# Tuning a minibinder against cytochrome c5

The target, cytochrome c5 from Gammaproteobacteria: MPAAPSAGEVLFTKNCKVCHAQGLNGAPIVGNKAMWAGRKDQGLEVLVQHASEGYGLMPAKGGNTELSKEEITLAIEYMLSTLN

The starting minibinder, 77 residues long: DNESDEDVKQAYRIMKNILKHTVRILKRRHGGRLSERLAERILDRHVRAIKYFDLDDESKEEIARRLRRLHRRLLRQ

This is the structural model for those sequences.
């Protein structure tokens, strides 16, 4: 019986996959080490801040204004985990 | 059912906010207006992204219809 997906994976799938699965508007593609390299170096706190406030073509909270900072953190942590 | 309806509403809200943000920024970068070709490419890319939501085909088509209507309004602004 496979393990249930983590909260981060669930949040990613519902809120972030729409952009980060295929690189909509230049979004770094989940699992793509090259696209994430410069962003990963900025650190988790910066990534969470940018996602929460919007950054370039990424709208605030990925377009789901109901997401808390904790939920955004979990989704970003999931995306970063795909790079190991 | 009601859970499915909430998922569709949230998916549309996400797509709406993404499209509005993209159109606003790209208009600003292009002197306040978008060429017909660029505007069509923007819409097409956002409509194609709907497939990544875990929703049935009828729900995805409804989101696409609403997104096309919104896009036409945004271009007129």
């Amino acid at each position: 019986m496979p393990a249930a997906p983590s909260a981060g994976e669930v949040l990613f799938t519902k809120n972030c996959k729409v952009c980060h699965a295929q690189g909509l508007n230049g979004a770094p593609i989940v699992g793509n080490k090259a696209m994430w390299a410069g962003r990963k170096d900025q650190g988790l706190e910066v990534l969470v801040q940018h996602a929460s406030e919007g950054y370039g073509l990424m709208p605030a909270k990925g377009g789901n204004t109901e997401l808390s900072k904790e939920e955004i953190t979990l989704a970003i942590e999931y995306m970063l985990s795909t790079l190991n | 059912d009601n859970e499915s309806d909430e998922d569709v509403k949230q998916a549309y809200r996400i797509m709406k906010n993404i499209l509005k943000h993209t159109v606003r920024i790209l208009k600003r970068r292009h002197g306040g207006r978008l060429s017909e070709r660029l505007a069509e490419r923007i819409l097409d890319r956002h409509v194609r992204a709907i497939k990544y939501f875990d929703l049935d085909d009828e729900s995805k088509e409804e989101i696409a219809r609403r997104l096309r209507r919104l896009h036409r309004r945004l271009l007129r602004q």

Let's begin at the site. The binder's first helix lay across the target, with I14 against target N15 and N64, M15 against V18, I18 against C19 and P59, and I25 against L57. Binder N17 and H21 hydrogen-bonded to the backbone of target G63 and G56, respectively, and binder T22 to target N25. Farther along the binder, H46 met target L24, Y52 met K17, A21 and Q22, and F53 met V18.

All structures and binding effects here were computed, and none was tested at the bench. Every mutation was in the binder, and each variant was compared with the parent sequence, meaning the best design up to that point.

## 1. I14E, N17H, T22V

This variant was predicted to bind more weakly. E14 gained a hydrogen bond to target N64, but H17 lost the one to the G63 backbone, and V22, lacking threonine's hydroxyl, merely packed against target N25. The new bond apparently did not compensate.

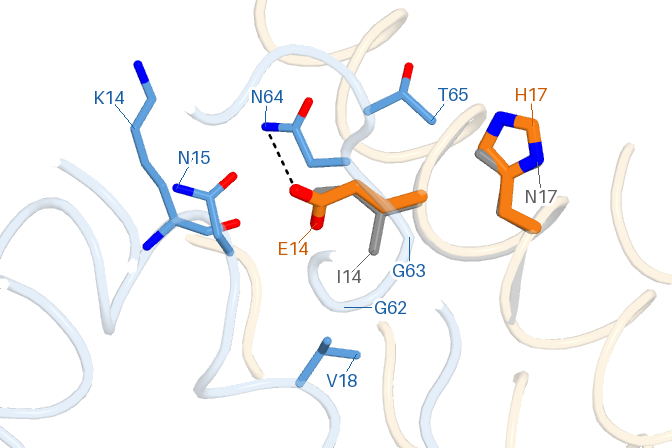
I14E and N17H near target N15, G63 and N64, with old side chains gray, new ones orange and target residues blue. Here and below, any dashes link polar atoms that lie close in one sampled model; the text counts only contacts that most of the models share.

## 2. N17L, H21W, R29I

These mutations brought a large predicted loss, and the complex could not be modeled reliably. R29 had no regular target partner, but binder N17 and H21 had both bonded to the target's backbone. Leucine's side chain cannot do that, and tryptophan may have been too bulky.

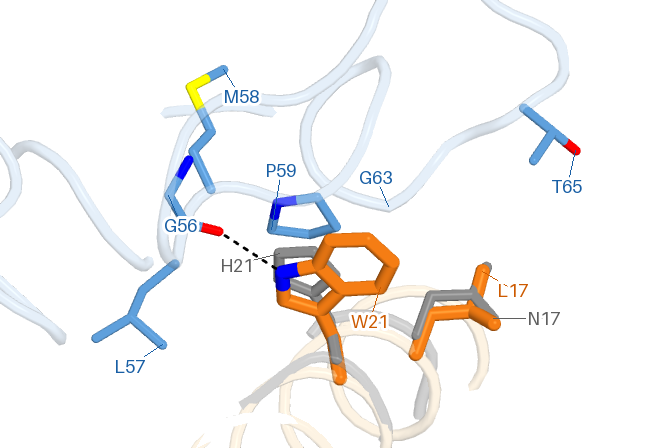
H21W and N17L with target G56, L57, P59 and G63.

## 3. N17S, I18A, I25Y, H46S

The result was a much poorer predicted binder with no dependable placement on the target. Side chains that had reached target G63, C19, P59 and L24 were shortened, while the one against L57 grew. Lost packing was a plausible cause, though no single mutation could be blamed.

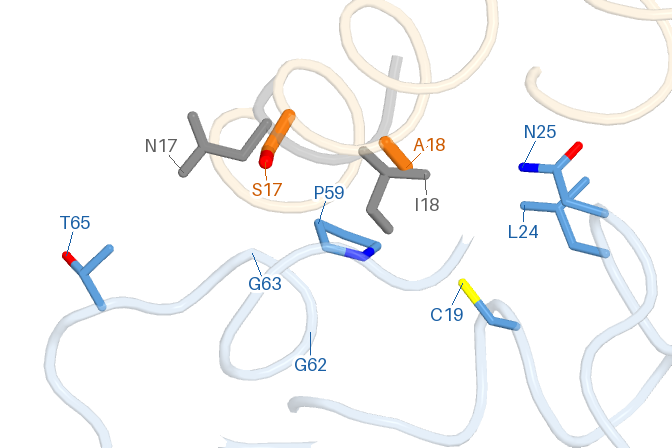
I18A and N17S with target C19, P59 and G63.

## 4. H21K, A49Y

This pair came out behind in the prediction. K21 kept the backbone bond to target G56 and added one to M58. Y49 packed against target V18, Q22 and L24, which alanine had only grazed, and bonded to the Q22 backbone. The richer contacts did not explain the loss.

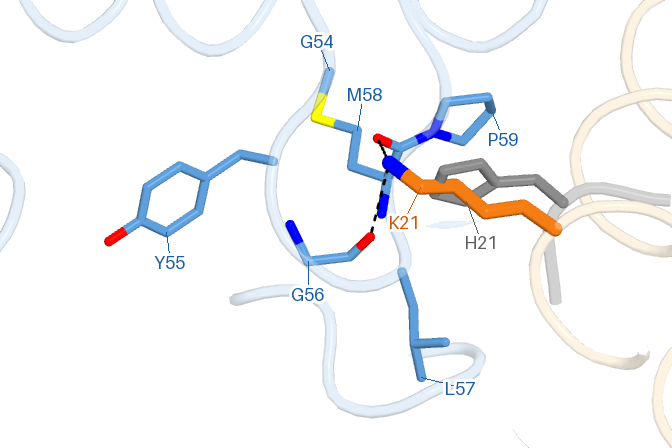
H21K beside target G56, L57, M58 and P59.

## 5. I14V, I25Q

Together these were predicted to diminish binding. Valine, one carbon shorter than isoleucine, kept target N64 but no longer reached N15. Q25 still lay against target L57, but offered a polar amide to a hydrophobic side chain. Either could have loosened the fit.

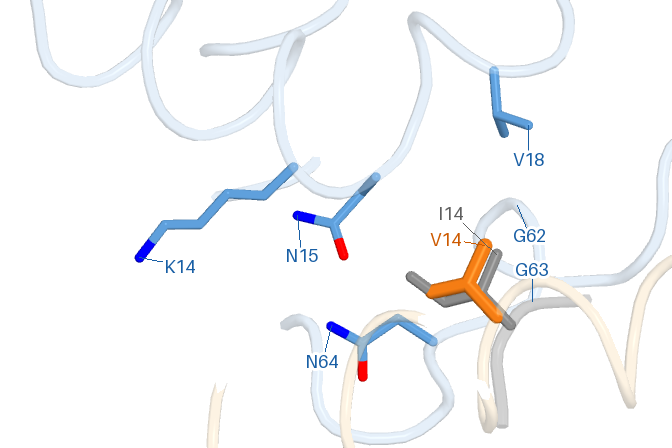
I14V near target N15 and N64.

## 6. Q10N, R13Q, Y52E, E61R

Predicted binding was essentially unchanged, so the parent sequence stayed. E52 kept tyrosine's contacts with target K17 and A21, added V18 and hydrogen-bonded to Q22, suggesting that the aromatic ring was dispensable. The other positions touched the target lightly or not at all.

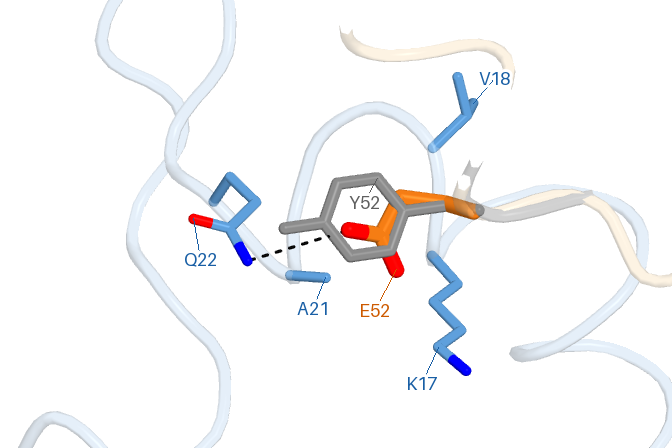
Y52E with target K17, V18, A21 and Q22.

## 7. N17K, I18L, I25V, A49Q

This variant fell far behind in the prediction, and its binding position was uncertain. The mutations replaced the amide bonded to target G63, reshaped the side chains against C19, P59 and L57, and enlarged an alanine near V18 and L24. Their effects could not be separated.

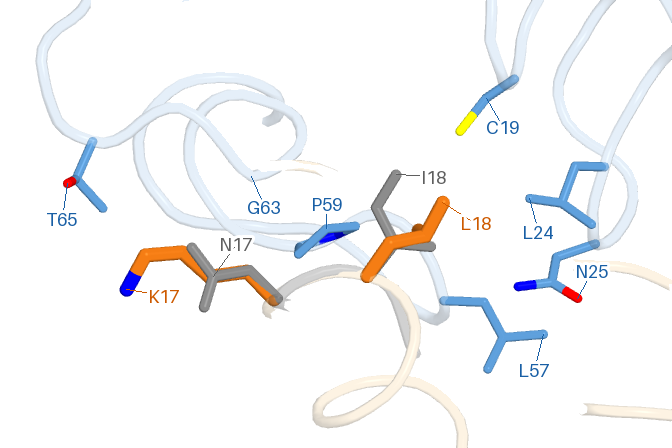
I18L and N17K with target C19, P59 and G63.

## 8. L26Q, Y52A

The outcome was a predicted loss. Q26 only brushed target L57, where leucine had made no lasting contact. A52 kept target K17 but gave up A21 and Q22, suggesting that this position needed a longer reach.

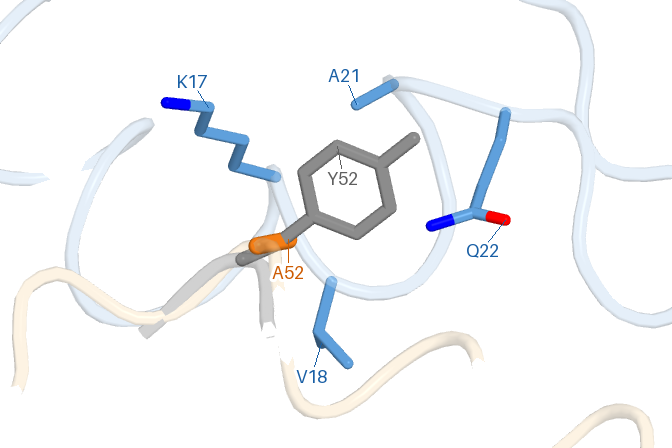
Y52A facing target K17, A21 and Q22.

## 9. I18T, H21Y, H46F, Y52D

These made a poorer predicted binder. Y21 kept the backbone bond to target G56 and added packing with M58, while F46 touched target N25 as well as L24. However, the smaller T18 lost target C19, and D52 retained only K17. Those losses may have outweighed the aromatic additions.

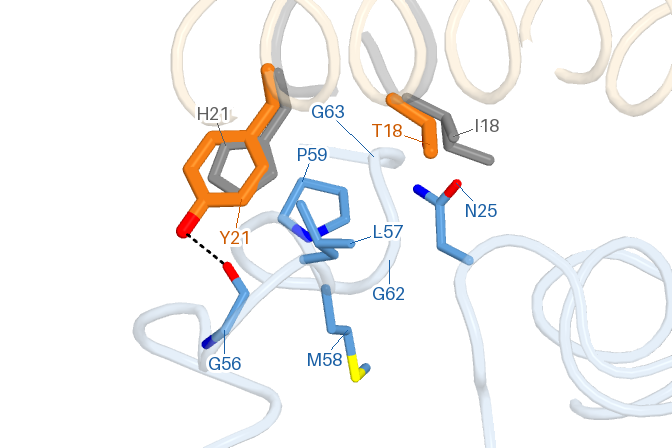
H21Y and I18T with target G56, L57, M58 and P59.

## 10. Q10T, M15Y

Weaker binding was predicted, although the modeled arrangement was uncertain. Binder Q10 had only skimmed target N64, whereas M15 had rested on V18. A rigid tyrosine ring may have fitted there less easily than flexible methionine.

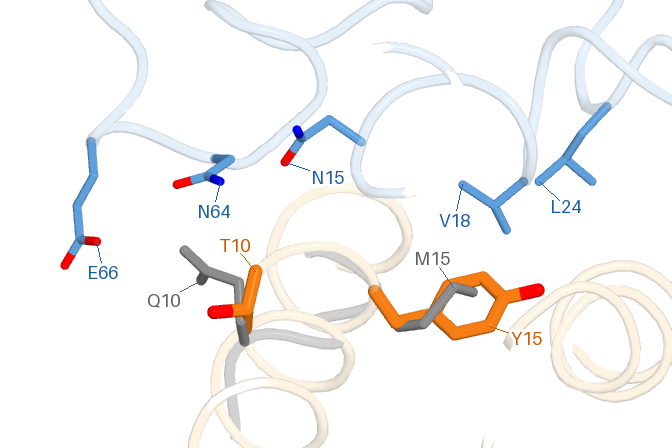
Q10T and M15Y with target N15, V18 and N64.

## 11. R13Q, L43I, Y52E, D54E

This variant was predicted to bind more tightly and became the parent sequence. E52 packed against target K17, V18 and A21, its negative charge a reasonable match for the lysine. The longer E54 reached target T13, which aspartate had not. Q13 grazed target G63, and I43 had no regular partner. Since R13Q and Y52E had also appeared in the neutral variant 6, the new T13 contact was an appealing but unproven explanation.

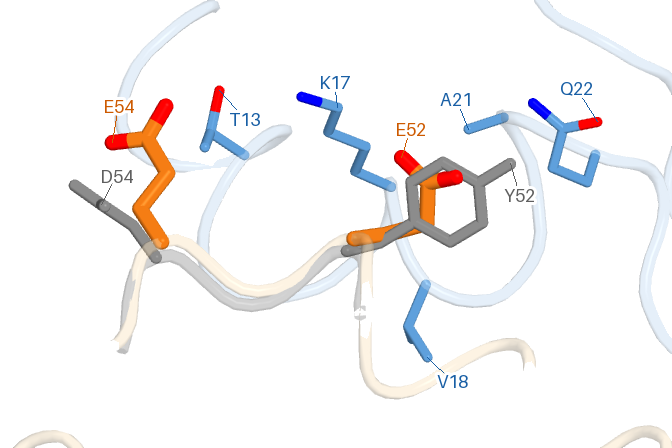
Y52E and D54E with target T13, K17, V18 and A21.

## 12. Q10Y, M15I, A49V

The prediction put this variant behind its parent. Y10 packed against target K14 and hydrogen-bonded to N15 and N64, and V49 pressed against target V18, Q22 and L24. Meanwhile I15 largely lost methionine's hold on target V18. That contact may have mattered more than the additions.

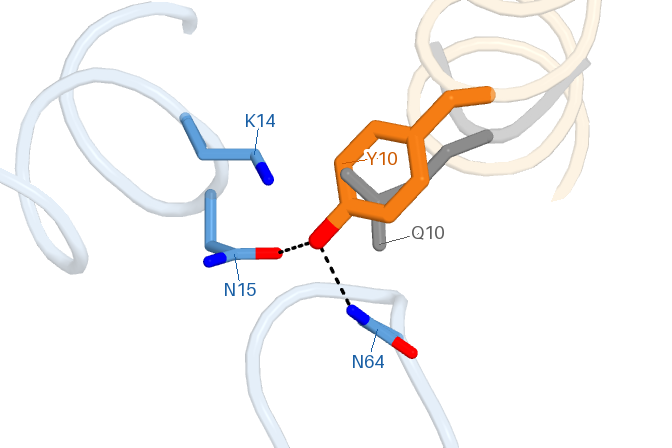
Q10Y near target K14, N15 and N64.

## 13. D1S, S59H

These mutations gave a predicted gain and were carried forward. Neither the binder's first residue nor position 59, in its third helix, consistently touched the target before or after, so contacts offered no explanation.

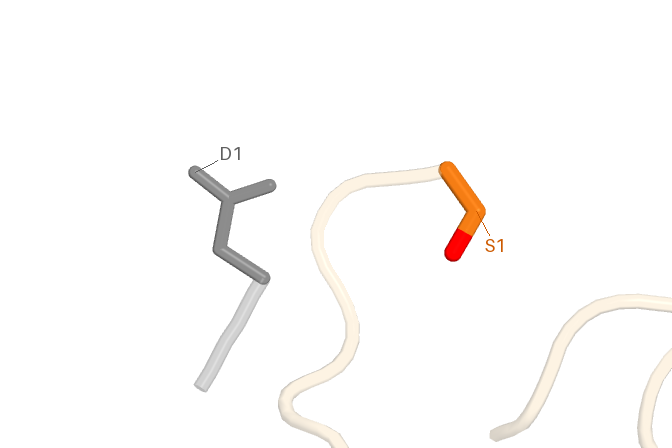
D1S, with the old binder laid onto the new pose and no target residue close enough to draw.

## 14. Q13Y, I14H, E52V, E54Q

This set was predicted to diminish binding sharply. Y13 made no lasting contact. H14 bonded to the backbone of target N15 and G62 but left N64. V52 kept only target V18, Q54 lost T13, and binder H46 lost a hydrogen bond it had been making to target N25. Removing both glutamates may have weakened the grip around target T13 and K17.

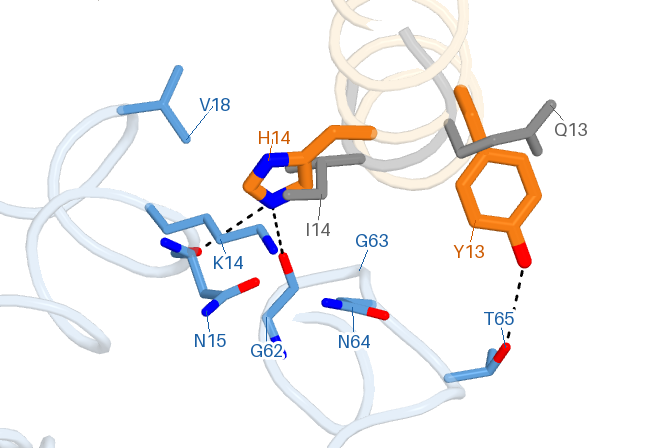
I14H and Q13Y near target N15, G62, G63 and N64.

## 15. E3D, D44R, L75D

The variant came out ahead in the prediction and became the new parent sequence. None of these positions, old or new, had a regular target partner. An effect on the binder's own fold or charge distribution was possible, but the interface gave no answer.

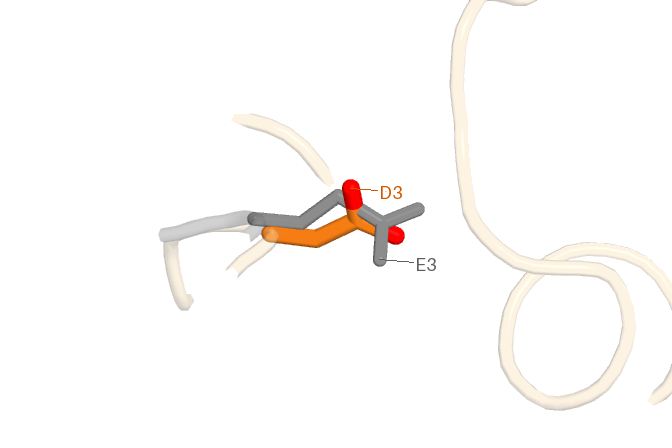
E3D, with no target residue near enough to show.

## 16. S1D, D3E, I25V, R45N

A large predicted loss followed. The first two mutations restored starting residues away from the interface. V25 still packed against target L57, and N45 grazed target L24 as arginine had. Such similar contacts left the drop unexplained.

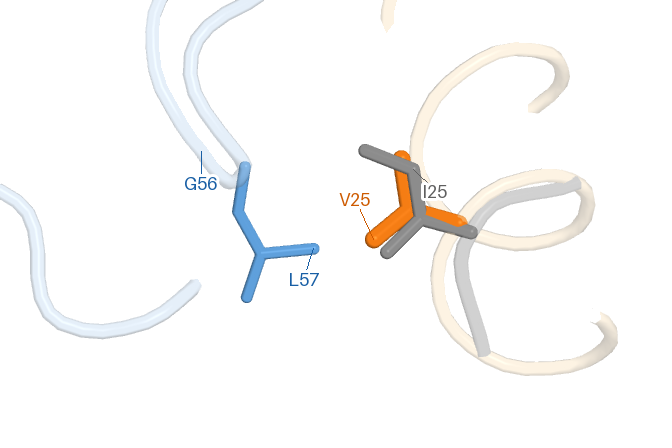
I25V beside target G56 and L57.

## 17. Q10S, I25V, E36R, L67V

This variant was about level in the prediction, and the parent sequence was retained. S10 brushed only target N64, positions 36 and 67 stayed out of contact, and binder M15 lost its packing on target V18, so that contact seemed not always essential. V25 again met target L57, which argued against I25V alone having caused the previous drop.

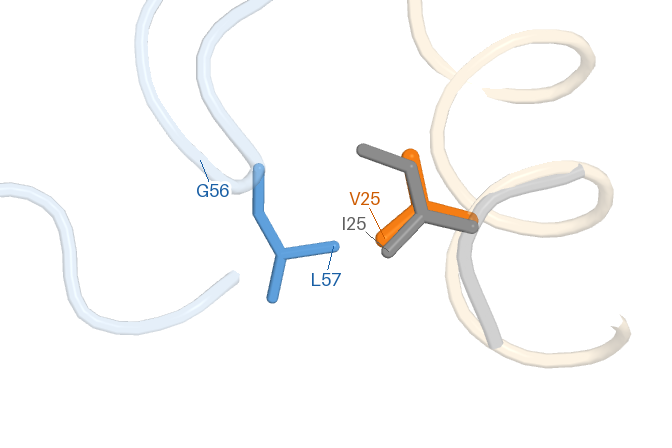
I25V with target G56 and L57.

## 18. D7V, N17H, E52Q

Binding was predicted to be far weaker. V7 could not form the salt bridge that D7 had been making with target K14, and binder I14 lost target N15. This time H17 kept the backbone bond to target G63, and Q52 kept glutamate's packing. Removing negative charge near target K14 and K17 was a plausible cause.

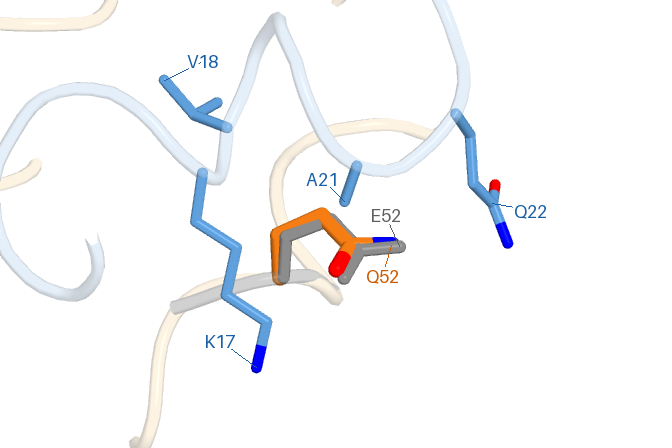
E52Q with target K17, V18 and A21.

## 19. N17R, I18L, E52A

This was a poorer predicted binder. R17 preserved the backbone bond to target G63 and added T65, and L18 still packed against target C19 and P59. A52 lost target V18 and A21, echoing the short reach of alanine in variant 8.

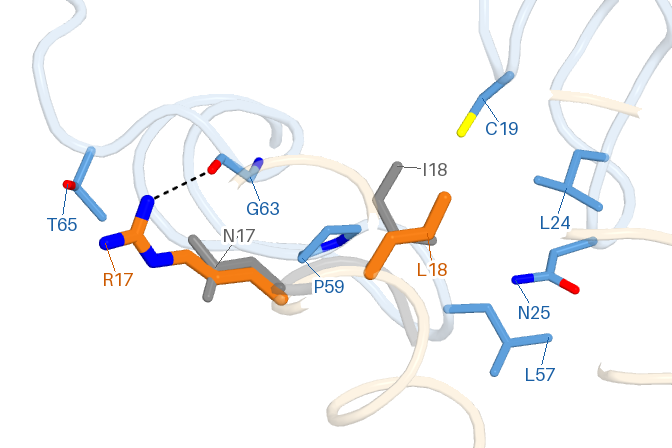
I18L and N17R with target C19, P59, G63 and T65.

## The best design and what the target wanted

Variant 15 was the best design overall: SNDSDEDVKQAYQIMKNILKHTVRILKRRHGGRLSERLAERIIRRHVRAIKEFELDDEHKEEIARRLRRLHRRLDRQ

It combined D1S, E3D, R13Q, L43I, D44R, Y52E, D54E, S59H and L75D. It was a far better predicted binder than the starting design, with a confidently modeled interface.

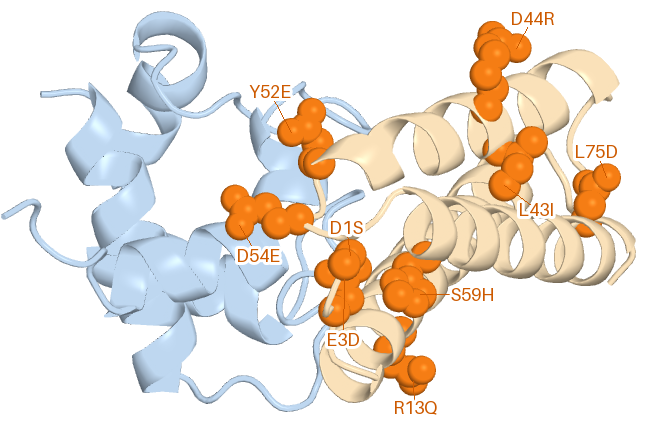
The final complex, with the target pale blue, the binder pale orange and side chains that differ from the start as orange spheres.

So what did the predictions favor? Because mutations always came in groups, these preferences were inferences. Along the binder's first helix, they favored hydrophobic side chains: I14 against target N15 and N64, M15 against V18, I18 against C19 and P59, and isoleucine or perhaps valine at 25, alongside L26, against L57. Between them belonged hydrogen-bonding residues, with N17 and H21 addressing the backbone of target G63 and G56, and T22 addressing N25. Binder H46 and F53, never improved upon, covered target L24 and V18.

The predictions also favored acidic side chains along the target helix carrying K14 and K17. Binder D7 paired with target K14, E52 spanned K17, V18 and A21, and E54 reached T13.

The changes to avoid were short side chains at binder positions 18 and 52, removal of those acidic groups, and enlargement of A49. Every variant that replaced binder I14, M15, N17, I18 or H21 also came out behind in the prediction, even when it added contacts.